# Antibody Fv design against a Rhizophagus HMG box protein

Target, an HMG box domain-containing protein from Rhizophagus: MNININDINDDVDALNQEIANGPPLFPAPNIIPELITAQFTRRKCSRGKRRINGYGLFKLFIISQTSANSRVAINKVAGDLWNSATPDNKQEYINLCSQIN

Starting Fv: VH: EVQLQQSGPELVRPGASMKISCKASGYSFDLYEDNWVKQSHGKNLEWIGLINPLFGRTSYNQKFKGKATLTVDKSSSTAYMELLSLTSEDSAVYYCAREVFDFDGYRIFDYWGQGTTLTVSS VL: QAVVTQESALTTSPGETVTLTCRSSTGAVTTVQNANWVQEKPDHLFTGLIGGTSIRNPGVPARFSGSLIGDKAALTITGAQTEDEAIYFCALGVGTRTVFGGGTKLTVL

At the starting site, VH Leu31, Leu54, Phe55 and Phe101 covered a largely helical target surface including Ile31, Leu35, Ile36 and Phe61. VH Arg57 paired with Glu18, while VL Gly95 hydrogen-bonded to the loop residue Asn69.

Binder residues are marked VH or VL, unmarked residues are the target's, and numbering is sequential along each chain. All structures were modeled, so every binding effect is a prediction rather than a measurement.

## Round 1: VL Arg56Asn

Binding-wise, VL Arg56Asn was predicted to be essentially unchanged. Neither side chain at this CDR-L2 position touched the target steadily, which probably explains the tolerance. The starting design remained the reference.

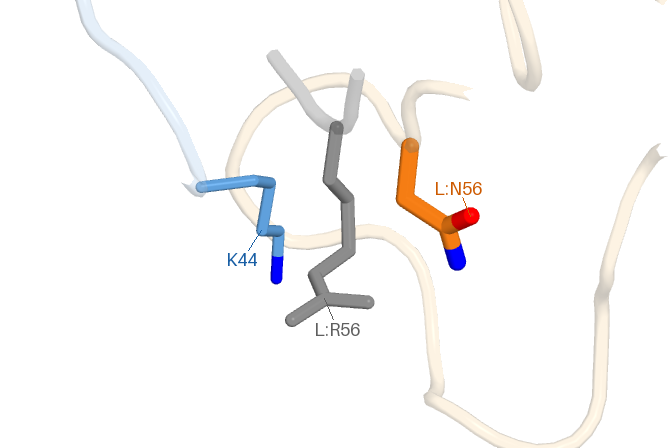
VL Arg56Asn near Lys44, with the old side chain gray, the new one orange and target residues blue. Throughout, dashed lines are the polar contacts of just the one model drawn; the text goes by what most predictions agree on, which may be fewer bonds.

## Round 2: VH Asp104Tyr

Following VH Asp104Tyr, the modeled complex was about equally stable. This CDR-H3 aspartate had made a salt bridge with Arg47 and a backbone hydrogen bond to Arg71, whereas tyrosine only grazed Arg71. Those bonds apparently contributed little, and the reference stood.

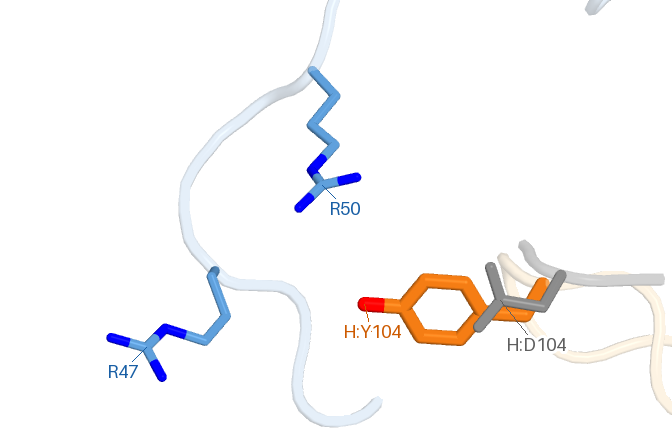
VH Asp104Tyr with Arg47 and Arg50.

## Round 3: VH Arg98Gln and Arg107His

With VH Arg98Gln and Arg107His, the Fv was predicted to bind far more loosely. In CDR-H3, VH Arg98 had sat near the like-charged Arg42, and VH Arg107 had brushed Thr66, Ser67 and Asn69. The variant could not be placed reliably, leaving the cause unclear, and was dropped.

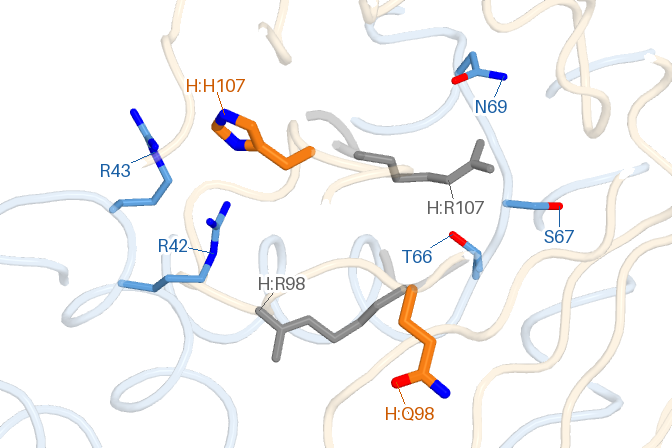
VH Arg98Gln and Arg107His, superposed on the earlier pose, with Arg42, Thr66, Ser67 and Asn69.

## Round 4: VH Tyr32Asn

VH Tyr32Asn left predicted binding about the same and was not kept. Both side chains at this CDR-H1 position only skimmed Ala38 and Gln39, so the ring probably offered little in this pose.

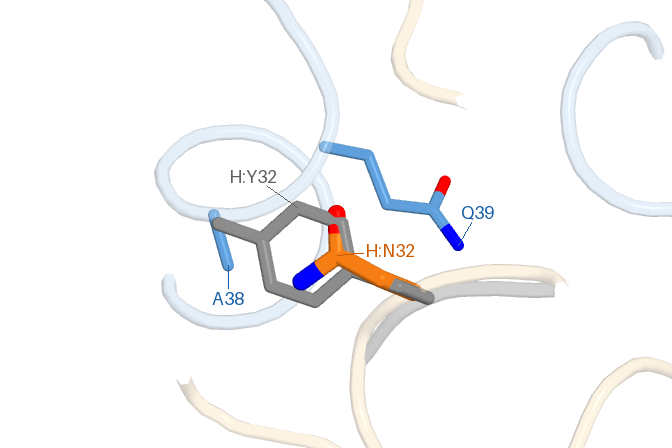
VH Tyr32Asn with Ala38 and Gln39.

## Round 5: VH Gly105Lys

After VH Gly105Lys, the complex was predicted to be much less stable, and the edit was dropped. The CDR-H3 glycine had lain just against Ile63 and Arg71. No dependable pose emerged for lysine, but the loop may need glycine's small size or flexibility.

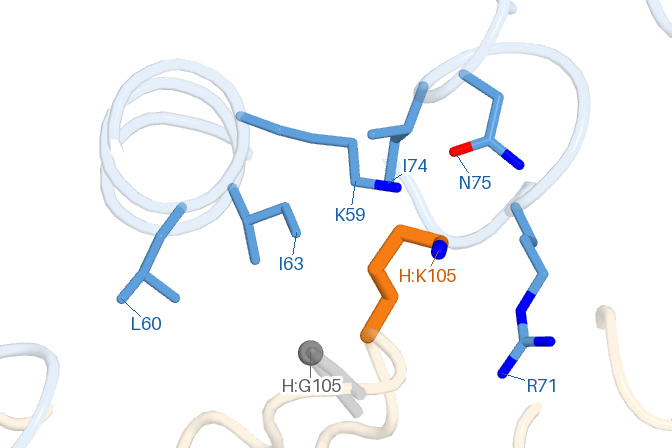
VH Gly105Lys with Lys59, Ile63 and Arg71.

## Round 6: VL Gln33Asn and Gly95Ser

The Fv carrying VL Gln33Asn and Gly95Ser was predicted to bind more tightly and became the reference. In CDR-L3, serine kept glycine's backbone bonds to Asn69 and added a hydrogen bond to Asp11. VL position 33 made no steady contact before or after. The new hydroxyl is a plausible contributor, though neither edit was tested alone.

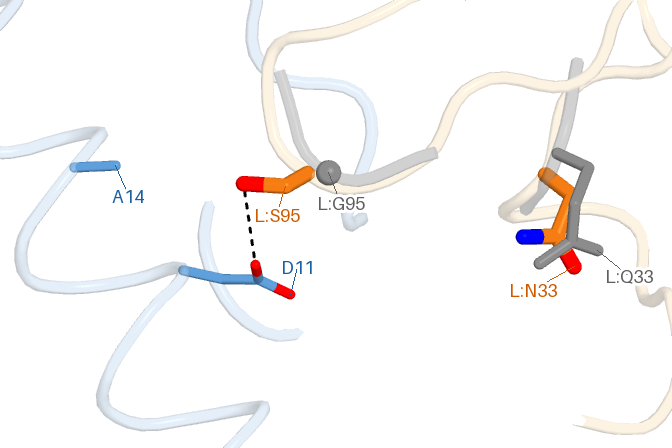
VL Gln33Asn and Gly95Ser with Asp11 and Ala14.

## Round 7: VH Gly105Glu and VL Pro58Asp

Predicted binding was severely impaired by VH Gly105Glu with VL Pro58Asp, and both were dropped. Glutamate gained salt bridges with Lys59 and Arg71, but the CDR-L2 aspartate lost proline's packing against Arg42. VH Phe101 also lost its Phe40 contact and backbone bonds to Gln39 and Thr41. Both charges had now fared badly at VH position 105, suggesting a need for glycine, although the VL edit confounded this round.

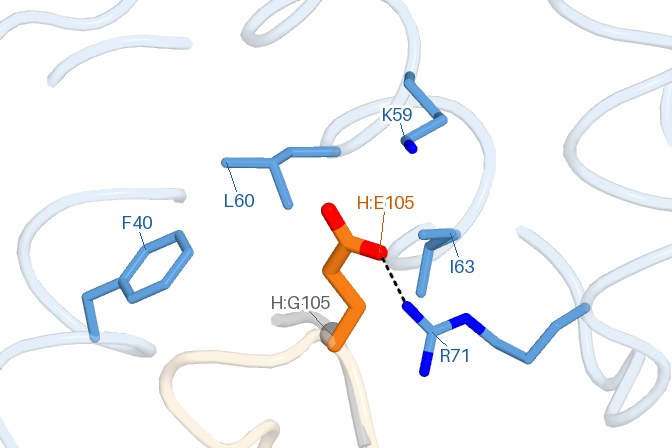
VH Gly105Glu with Lys59, Ile63 and Arg71.

## Round 8: VH Tyr106Arg and VL Val32Asp

Following VH Tyr106Arg and VL Val32Asp, the modeled complex was more stable, making this the reference. Both original residues had rested against Arg71. The CDR-L1 aspartate now hydrogen-bonded to Ser70 and the Arg71 backbone, while the CDR-H3 arginine put a like charge near Arg71. The pose shifted, bringing VL Ser24 onto Ile5. Aspartate looked the better chemical match, but the edits were not separated.

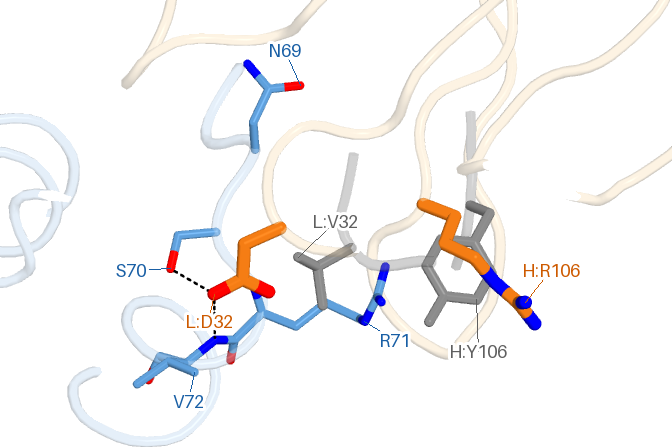
VH Tyr106Arg and VL Val32Asp with Asn69, Ser70, Arg71 and Val72.

## Round 9: VL Asp32Trp and Val94Ser

With VL Asp32Trp and Val94Ser, the Fv was expected to bind much more loosely, so the reference stood. Tryptophan leaned on Arg71 without aspartate's hydrogen bonds, and the CDR-L3 serine gave up valine's hydrophobic contact with Ile5. Either loss could have mattered.

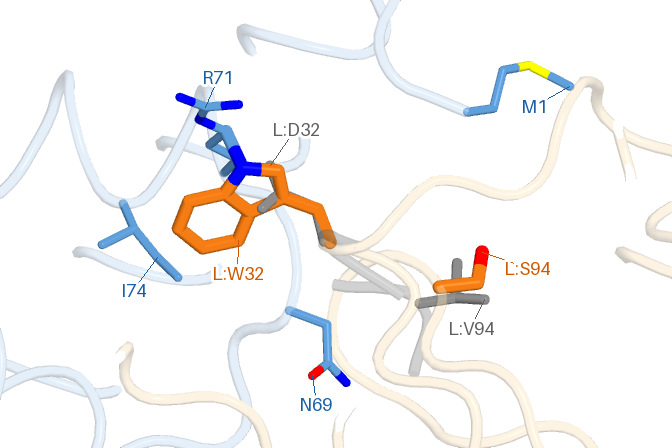
VL Asp32Trp and Val94Ser with Asn69 and Arg71, the old binder superposed on the new pose.

## Round 10: VH Asp104Glu and Arg107Trp

Binding-wise, the VH Asp104Glu and Arg107Trp variant was predicted to be greatly impaired and was discarded. In the reference, VH Arg107 hydrogen-bonded to the backbones of Ile63, Thr66 and Ala68. Tryptophan, with just one side-chain donor, bonded only to Asn69, and the pose shifted. VH position 104 was marginal with either acid and had earlier tolerated tyrosine, making the lost arginine the likelier cause.

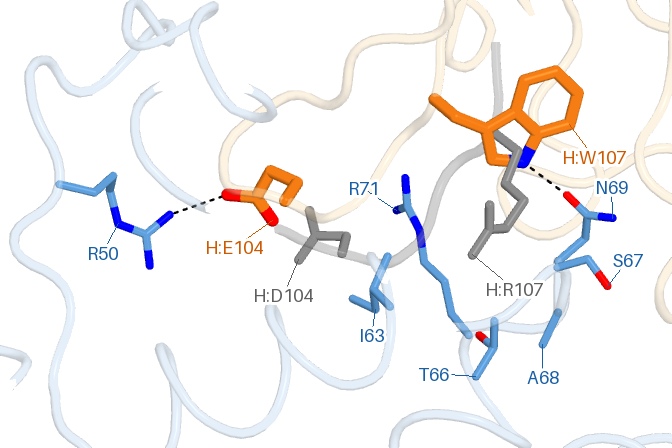
VH Asp104Glu and Arg107Trp with Ile63, Thr66, Ala68, Asn69 and Arg71.

## Round 11: VH Leu31Asp and VL Asp32Gly

After VH Leu31Asp and VL Asp32Gly, the modeled complex was far less stable, and neither was kept. The CDR-H1 leucine had covered Ile31, Glu34, Leu35 and Ala38, while aspartate reached only Ala38. A carboxylate probably suits this mostly hydrophobic patch poorly. Glycine also lost the Ser70 contacts, so the blame may be shared.

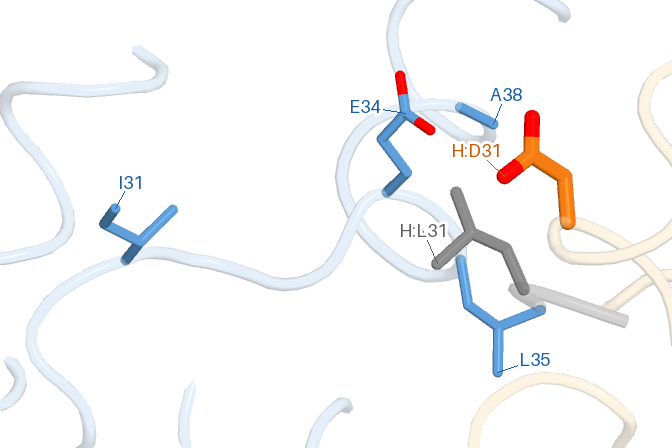
VH Leu31Asp with Ile31, Glu34, Leu35 and Ala38.

## Round 12: VL Ser95Gln

VL Ser95Gln was predicted to loosen binding and was dropped. The backbone bonds to Asn69 survived, but VL Ser24 and Val94 both left Ile5. The longer side chain may have disturbed the surrounding fit.

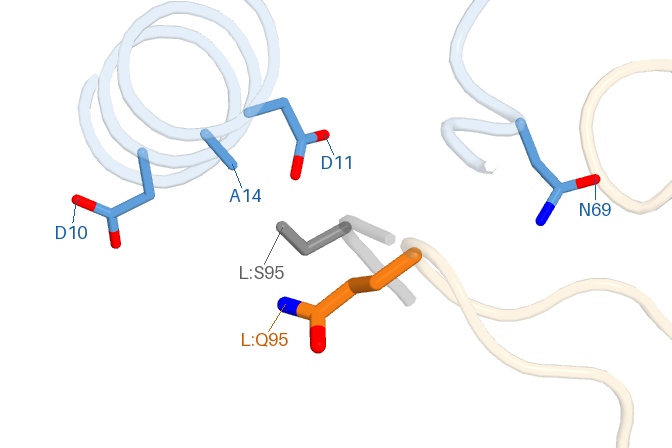
VL Ser95Gln with Asp10, Asp11, Ala14 and Asn69.

## Round 13: VL Ser95Thr and Thr96Glu

Predicted binding was heavily impaired by VL Ser95Thr and Thr96Glu, leaving the reference unchanged. Threonine lost the Asn69 bonds, glutamate lost the packing against Glu18 and Ser67, and the Ile5 contacts disappeared. Branching at VL position 95 or repulsion from Glu18 could have been responsible.

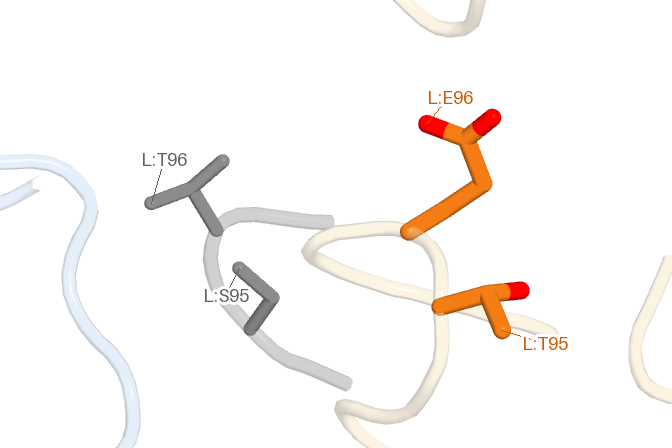
VL Ser95Thr and Thr96Glu, the old binder superposed on the new pose, with no target residue close enough to draw.

## Round 14: VL Asp32Leu and Val94Ala

Following VL Asp32Leu and Val94Ala, the complex was predicted to be much less stable, and the pair was discarded. Leucine touched Arg71 but could not reproduce aspartate's hydrogen bonds, and alanine no longer reached Ile5. As in round 9, the two losses could not be disentangled.

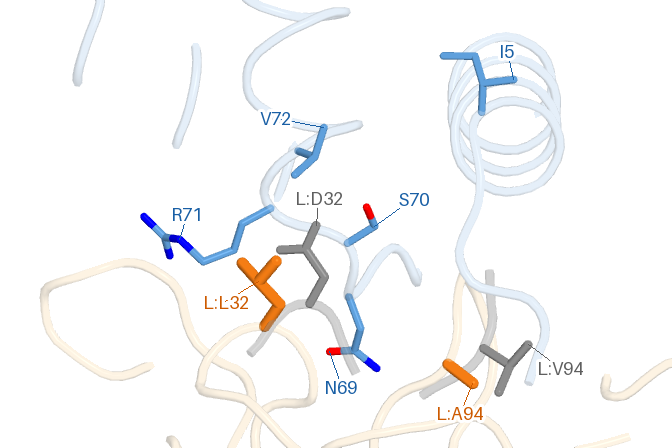
VL Asp32Leu and Val94Ala with Ile5, Ser70 and Arg71.

## Round 15: VH Leu31Phe

With VH Leu31Phe, the Fv was predicted to bind more tightly and became the reference. Phenylalanine kept leucine's contacts with Ile31, Glu34, Leu35 and Ala38 and added a backbone hydrogen bond to Gln39. VL Asp32 also gained a salt bridge with Arg71. The larger ring probably covered the helical patch more fully.

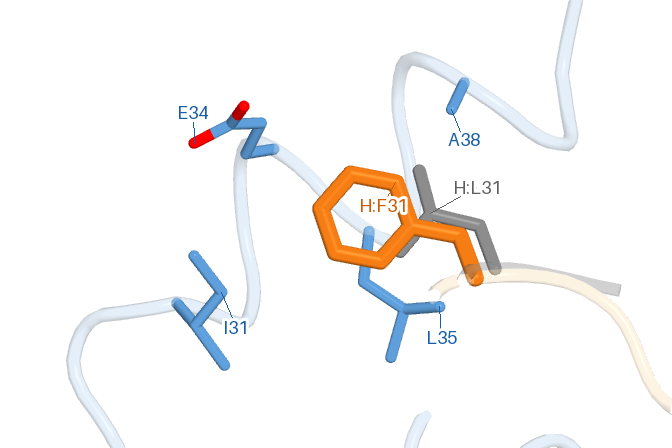
VH Leu31Phe with Ile31, Glu34, Leu35 and Ala38.

## Final design

The round 15 design was the best overall, with far stronger predicted binding than the start and a confidently modeled interface. It carried VH Leu31Phe and Tyr106Arg, plus VL Val32Asp, Gln33Asn and Gly95Ser.

Final Fv: VH: EVQLQQSGPELVRPGASMKISCKASGYSFDFYEDNWVKQSHGKNLEWIGLINPLFGRTSYNQKFKGKATLTVDKSSSTAYMELLSLTSEDSAVYYCAREVFDFDGRRIFDYWGQGTTLTVSS VL: QAVVTQESALTTSPGETVTLTCRSSTGAVTTDNNANWVQEKPDHLFTGLIGGTSIRNPGVPARFSGSLIGDKAALTITGAQTEDEAIYFCALGVSTRTVFGGGTKLTVL

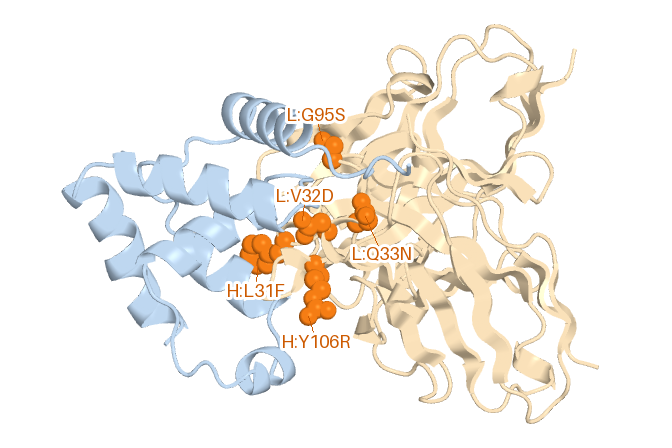
The final complex, with the target pale blue, the binder pale orange and changed side chains as orange spheres.

## What the target wants from a binder

The predictions favored hydrophobic side chains over the helices, with VH Phe31 preferred to leucine. The unedited VH Leu54, Phe55 and Phe101 completed that surface, and VH Arg57 paired with Glu18.

From Thr66 to Arg71, they favored hydrogen-bonding partners: VH Arg107, VL Asp32 and a small VL Ser95, with VL Thr96 alongside. VL Val94 and Asn33 rested against Ile5. Most of these preferences came from paired edits and remain inferences.

The models argued against replacing VH Gly105 or Arg107, placing acids at VH 31 or VL 96, enlarging VL Ser95, or giving up VL Asp32 and Val94. Added salt bridges did not rescue a design that lost packing and backbone bonds elsewhere.